The binder covers a largely hydrophobic surface of ribonuclease VapC from Acidobacteriota, where helices meet a strand and neighboring loops, with charged residues along the rim. The binder is a helical miniprotein of 90 residues. All structures here are models, and the effects on binding are computed estimates that no experiment has tested.

Target sequence: MTAADEPFALSEVVLAGFLRIVTNPKIFDPPSPMETAIAFCQRLVDWPRAVPVVPSRRHWDIFVGLCANIHGALVTDAYLAALAIEHGCELITTDSDFARFSGLRWRHPFAA

Starting binder sequence: DDDDEEEAVEFARNLARGFRSGLITKEDAVDVSEVKALYVAKKSGSEEPVRAFEEFEREAERLSDDEFIRALFSFMREMGRFLAEARRRQ

In silico complex, binder last:
């Protein structure tokens, strides 16, 4: 029951990546028309179980707090962590670097 | 008609082309696969596609390039089967 009721986090960055990839003629032959790719994504955006995670007013404050003890390559991870924290979502990732972010609920998909 | 499975295999073939050519990363391919799994879960009314994606994602980091491509095709065929099954139930 609980797993069936849990919302799915839907990141605009992931959707933007999807649009970039499926419409690229060097990758997809034939490439998806942009209009079709957007409609595909819109169905997910409209799905009540999919919750869009976007930065709000609080994101910057959370994000810079997470950045206090990191550098360079981890900054993008801190951005994603701040989104999850702000929205009360669990982040599912294979990247154990996320364990360092205080306040983040995350799990490794392989955790036994 | 097996159009759902054929479309899924073709989707995987395109992603594999991008990955082998260096145009997309393994992470890019996993992200696109996540979007596909969510779509299939919505269309089928089942969480099985998401669970299958989590299993695929779990292994992806440690797989060689060739193993990753095989896993990608296996995952996408499973997505096609979920869609075909959902269509028959309607």
């Amino acid at each position: 029951m609980t797993a069936a009721d849990e919302p799915f986090a839907l990141s605009e960055v992931v959707l933007a990546g999807f649009l970039r990839i499926v419409t690229n003629p060097k990758i997809f032959d034939p490439p998806s028309p942009m209009e079709t790719a957007i409609a595909f994504c819109q169905r997910l955006v409209d799905w009540p179980r999919a919750v869009p995670v976007v930065p709000s007013r609080r994101h910057w404050d959370i994000f810079v707090g997470l950045c206090a003890n990191i550098h360079g390559a981890l900054v993008t991870d801190a951005y994603l962590a701040a989104l999850a924290i702000e929205h009360g979502c669990e982040l599912i990732t294979t990247d154990s670097d996320f364990a360092r972010f205080s306040g983040l609920r995350w799990r490794h998909p392989f955790a036994a | 008609d097996d159009d759902d499975e054929e479309e899924a295999v073709e989707f995987a073939r395109n992603l594999a082309r991008g990955f082998r050519s260096g145009l997309i990363t393994k992470e890019d391919a996993v992200d696109v696969s996540e979007v596909k799994a969510l779509y299939v879960a919505k269309k089928s009314g089942s969480e099985e596609p998401v669970r299958a994606f989590e299993e695929f994602e779990r292994e992806a980091e440690r797989l060689s390039d060739d193993e990753f491509i095989r896993a990608l095709f296996s995952f996408m065929r499973e997505m096609g089967r979920f869609l075909a099954e959902a269509r028959r139930r309607q």

The binder's first helix lies against the target's Ile27, Phe28 and Asp29. Its second runs across the target's Ile21, Phe18, Phe40 and Trp47, and its third reaches the target's Phe8 and Arg49. Each step swaps binder residues in the template, the best design so far, and is compared with it. The template changes only where stated.

The first step swaps arginine 17 to glutamine, leucine 38 to isoleucine and glutamate 47 to glutamine, and scores below the template. The binder loses position 17's hydrogen bond to the target's Ile27 backbone and position 38's packing on the target's Phe8. Neutral Gln47 packs on the target's Ala4 and Phe8 and bonds to the Ala4 backbone, but gives up the salt bridge with Arg49. The new contacts apparently do not repay these losses.

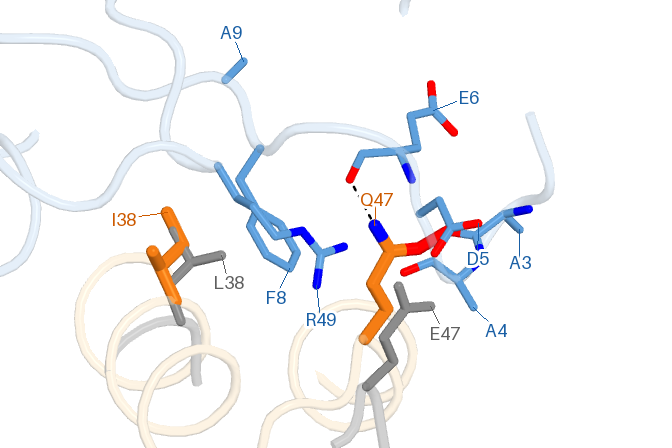
Glutamate 47 to glutamine and leucine 38 to isoleucine near target Ala4, Phe8 and Arg49, with old side chains gray, new ones orange and target residues blue. The close-ups each come from a single predicted structure, whose polar contacts are dashed; the text goes by what most predictions agree on, which may be fewer bonds.

Swapping asparagine 14 to glutamate, leucine 38 to aspartate and valine 50 to leucine brings a large predicted loss. The variant has no reliable docked position. In the template, Asn14 packs on the target's Phe28 and hydrogen-bonds to its Asp29 backbone, while Leu38 and Val50 cover the target's Phe8. Placing acids beside Asp29 and on a nonpolar patch may be costly, though no swap is tested alone.

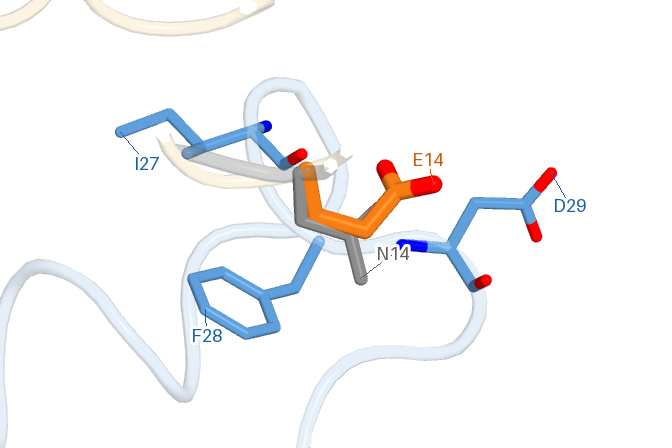
Asparagine 14 to glutamate, overlaid on the template's pose, near target Ile27, Phe28 and Asp29.

Glycine 18 to methionine, by itself, scores far below the template. The binder's Gly18, in the first helix, only grazes the target's Ile27, yet the variant cannot be placed with confidence. Glycine probably lets the helix approach the target closely, leaving no room for a long side chain.

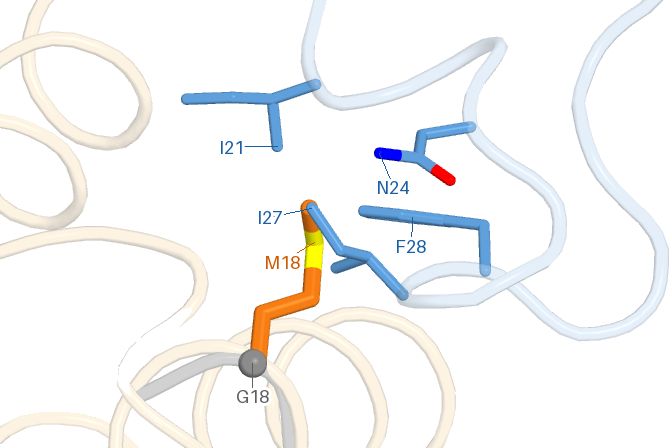
Glycine 18 to methionine, overlaid on the template's pose, near target Ile21, Ile27 and Phe28.

The next step, glycine 18 to tyrosine with valine 35 to tryptophan, is predicted to weaken binding sharply. No dependable complex emerges. Crowding at position 18 could suffice, but tryptophan may also overfill the site where the binder's Val35 meets the target's Leu15, Phe18 and Phe40.

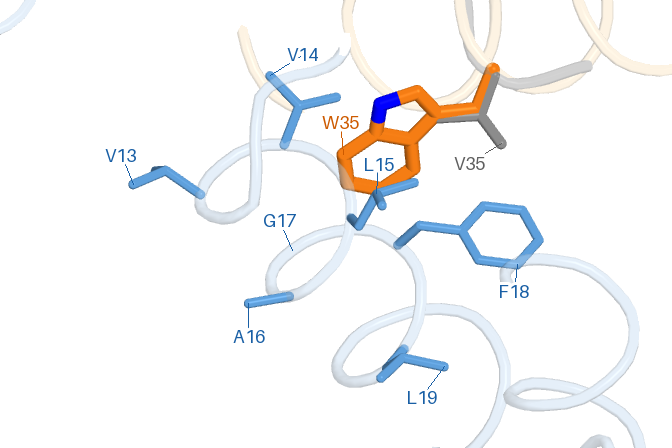
Valine 35 to tryptophan, overlaid on the template's pose, near target Val14, Leu15 and Phe18.

With asparagine 14 to tyrosine and isoleucine 24 to leucine, predicted affinity is much lower. The binding mode becomes uncertain. A bulky ring may be unable to reproduce Asn14's bond to the target backbone, and leucine reshapes the binder loop residue that rests on the target's Ile21. Either could contribute.

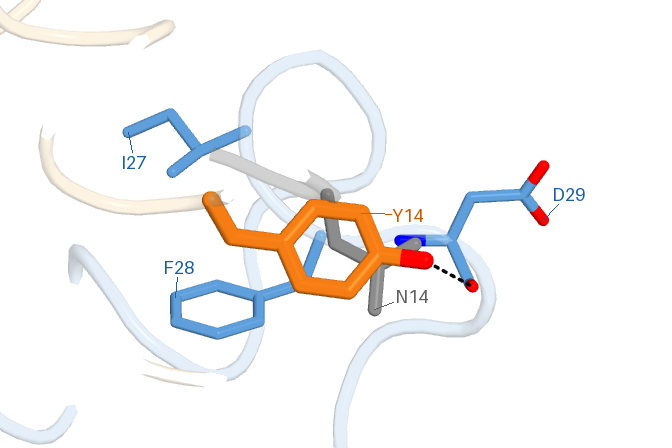
Asparagine 14 to tyrosine near target Ile27, Phe28 and Asp29.

Glutamate 34 to leucine gives a predicted gain and becomes the template. In the second helix, Glu34 only brushes the target's Val14, and Leu34 has no persistent partner, although the binder's Glu55 now packs on the target's Phe110. Direct contacts do not explain the gain. Removing a charge near a nonpolar surface, or stabilizing the helix, may help.

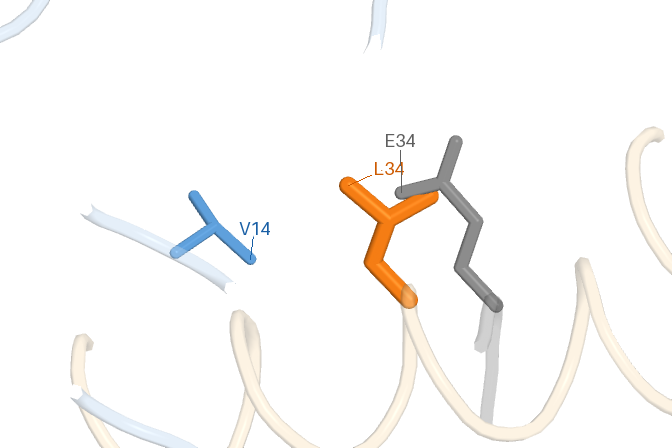
Glutamate 34 to leucine near target Val14.

Lysine 42 to glutamine with glutamate 54 to arginine leaves the prediction about level. Gln42 keeps the packing on the target's Trp47 and exchanges packing on Arg43 for a hydrogen bond to its backbone. Arg54 loses Glu54's contacts with the target's Ile92 and Pro109, and the binder's Glu55 and Arg58 lose theirs with the target's Phe110 and Thr94. These outlying contacts may matter little, or the effects may cancel.

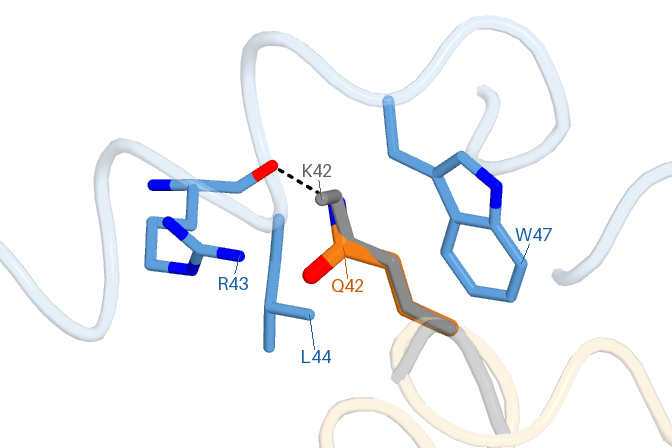
Lysine 42 to glutamine near target Arg43, Leu44 and Trp47.

Alanine 41 to arginine, lysine 42 to tyrosine and glutamate 47 to aspartate together score far below the template. The binder shifts on the surface. Tyr42 still meets the target's Trp47, but Arg41 makes only glancing contact, Asp47 misses the target's Arg49, and the binder's Leu38 and Val50 leave the target's Phe8. Added bulk at the end of the second helix may drive the displacement.

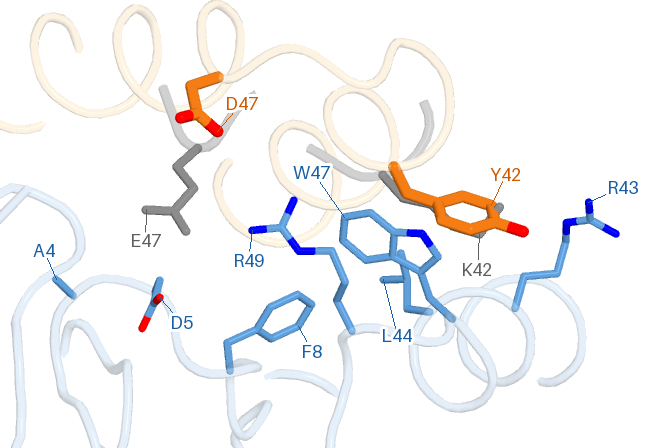
Lysine 42 to tyrosine and glutamate 47 to aspartate near target Phe8, Trp47 and Arg49.

Valine 32 to methionine with glutamate 47 to aspartate is predicted to strengthen binding, and both swaps enter the template. Met32 retains valine's packing on the target's Phe18 and Ile21 and extends to Gly17, plausibly because its flexible chain follows the surface. Asp47 no longer packs on the target's Phe8 but here holds the salt bridge to Arg49, so aspartate is not inherently too short. Some packing is lost elsewhere, and neither swap can take sole credit.

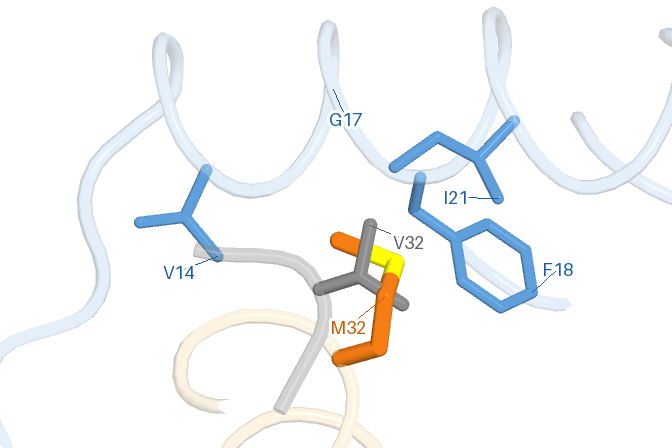
Valine 32 to methionine near target Gly17, Phe18 and Ile21.

Glutamate 10 to arginine, asparagine 14 to tryptophan and methionine 32 to tyrosine produce a large predicted loss. The model finds no convincing placement. The binder's Glu10 scarcely reaches the target's Asp29, so the likelier causes are the rigid rings, which replace well-seated residues beside the target's Phe28 and Phe18.

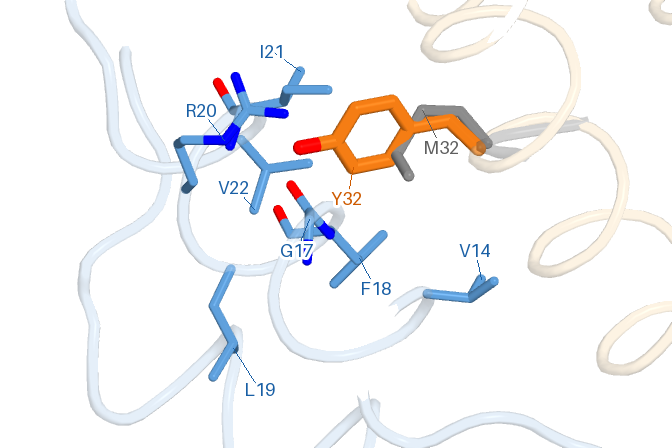
Methionine 32 to tyrosine, overlaid on the template's pose, near target Gly17, Phe18 and Ile21.

For aspartate 28 to phenylalanine with aspartate 47 to glutamate, predicted affinity is far lower. Docking is unreliable. Glu47 paired with the target's Arg49 in earlier templates, so suspicion falls on position 28, where phenylalanine cannot replace aspartate's salt bridge to the target's Arg20.

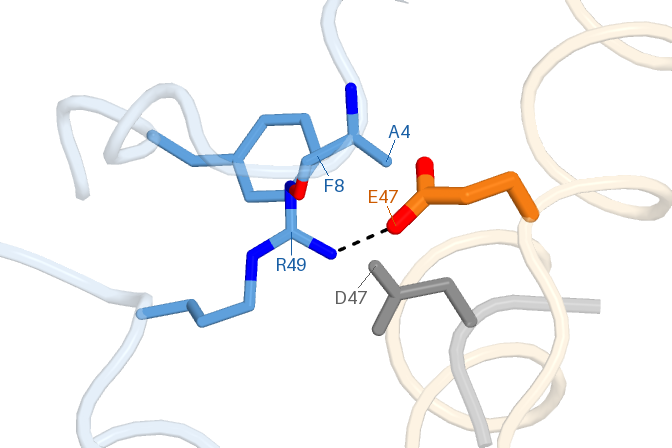
Aspartate 47 to glutamate near target Ala4, Phe8 and Arg49.

Aspartate 31 to asparagine scores about the same as the template. Both residues pack on the target's Val14, suggesting that the charge is dispensable. The binder's Met32 loses its contact with the target's Gly17 at no evident cost.

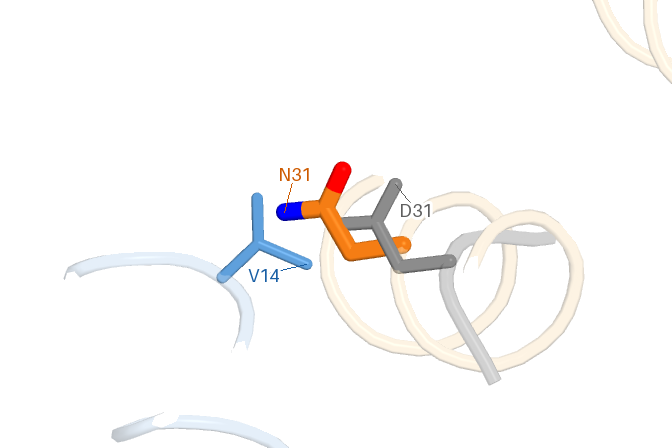
Aspartate 31 to asparagine near target Val14.

Swapping glutamate 10 to serine, asparagine 14 to lysine and alanine 41 to glutamine is predicted to weaken binding greatly. Ser10 has no lasting contact, and Gln41 packs on the target's Trp47 while the binder's Leu38 leaves it. Lys14 still touches the target's Phe28, but the bond to the Asp29 backbone disappears, as does the one from the binder's Arg17 to the target's Ile27. A looser hold on this target loop may explain the decline.

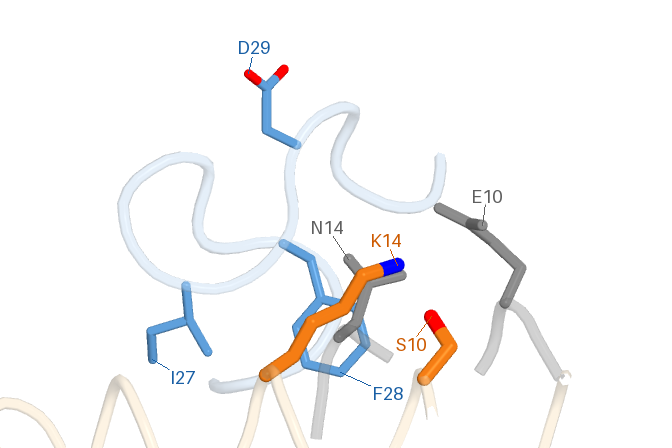
Asparagine 14 to lysine and glutamate 10 to serine near target Ile27, Phe28 and Asp29.

Serine 21 to arginine, aspartate 31 to asparagine and lysine 42 to methionine score above the template and are all carried forward. Ser21 had no stable partner, whereas the longer Arg21 hydrogen-bonds to the target's Lys26 backbone. Met42 extends lysine's packing on the target's Trp47 to Arg43 and Leu44, and removes a positive charge near that arginine. Asn31 stays on the target's Val14 and made little difference alone, so the gain probably comes from one or both of the other swaps.

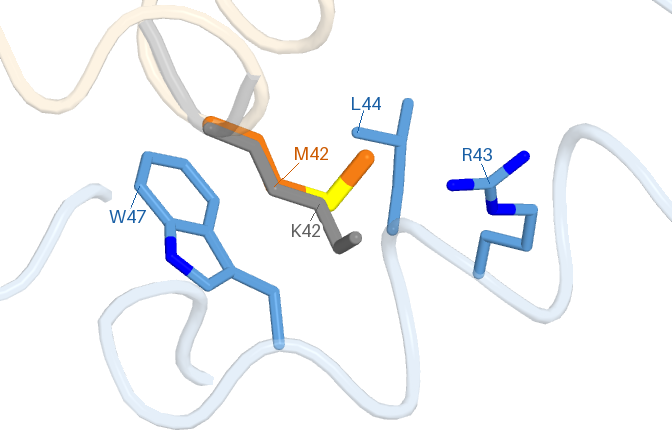
Lysine 42 to methionine near target Arg43, Leu44 and Trp47.

Arginine 17 to leucine, methionine 32 to isoleucine and alanine 41 to tyrosine yield a predicted loss. Ile32 preserves the packing on the target's Phe18 and Ile21, and Tyr41 packs on the target's Trp47 and hydrogen-bonds to Arg49. However, the binder's Asp47 loses its salt bridge to that arginine, and positions 17 and 21 both lose their bonds to the target backbone. These polar losses seem to outweigh the additions.

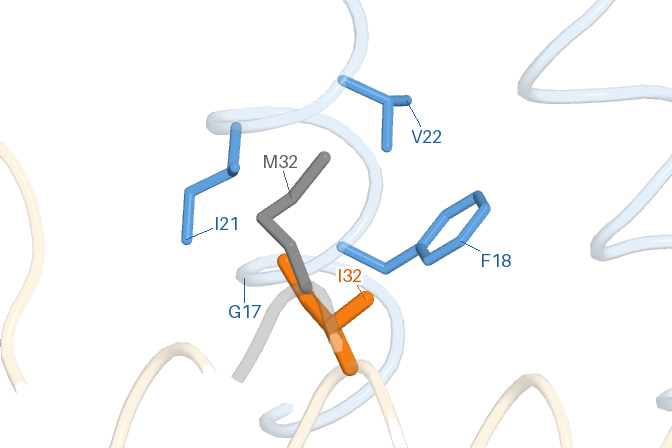
Methionine 32 to isoleucine near target Phe18 and Ile21.

With asparagine 31 to leucine, tyrosine 39 to leucine and aspartate 47 to tryptophan, predicted affinity is lower. Leu31 remains on the target's Val14, while position 39 trades the target's Phe40 for Leu44. The binder's new tryptophan packs on the target's Phe8, Trp47 and Ile92 but forfeits the salt bridge, and the binder's Val35 and Val50 leave the target's Phe40 and Phe8. The added hydrophobic bulk appears to displace useful contacts.

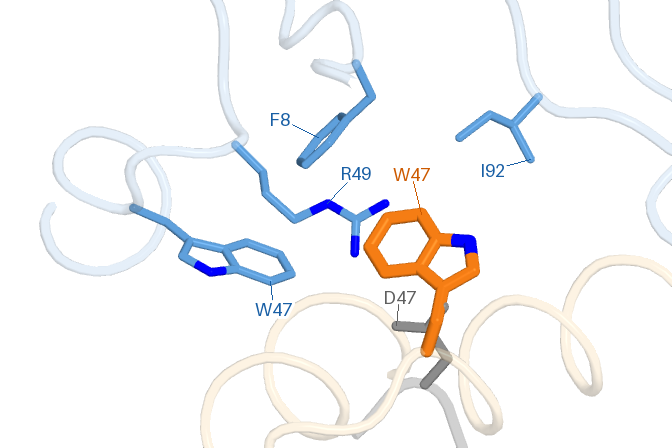
Aspartate 47 to tryptophan near target Phe8, Trp47, Arg49 and Ile92.

The best design scores far above the start and has a confidently modeled interface. It carries Arg21, Asn31, Met32, Leu34, Met42 and Asp47.

Final binder sequence: DDDDEEEAVEFARNLARGFRRGLITKEDAVNMSLVKALYVAMKSGSDEPVRAFEEFEREAERLSDDEFIRALFSFMREMGRFLAEARRRQ

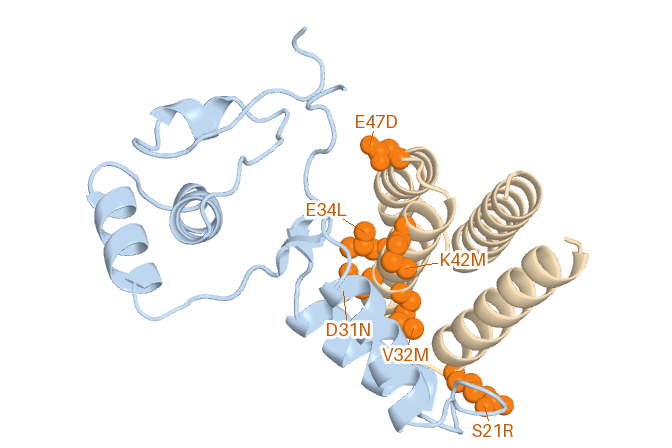
The final complex, with the target pale blue, the binder pale orange and side chains that differ from the start as orange spheres.

The predictions favor a closely fitted nonpolar center with polar anchors at its edges. The binder's Phe11 and Leu15 cover the target's Phe28. Aliphatic side chains at binder positions 24, 32 and 35 cover the target's Ile21, Phe18 and Phe40, aided by Tyr39, while the binder's Leu38, Met42 and Val50 cover the target's Phe8, Leu44 and Trp47. At binder position 34, leucine is preferred to glutamate, and position 31 accepts aspartate or asparagine.

At the edges, the models favor Asn14, Arg17 and Arg21 on the binder for bonding to the target's loop backbone, and acids at binder positions 28 and 47 opposite the target's Arg20 and Arg49. They disfavor bulk at binder position 18 most clearly. Combined swaps also caution against replacing Asn14, placing large rings at binder positions 32 or 35, enlarging Ala41, or trading a salt bridge for more packing.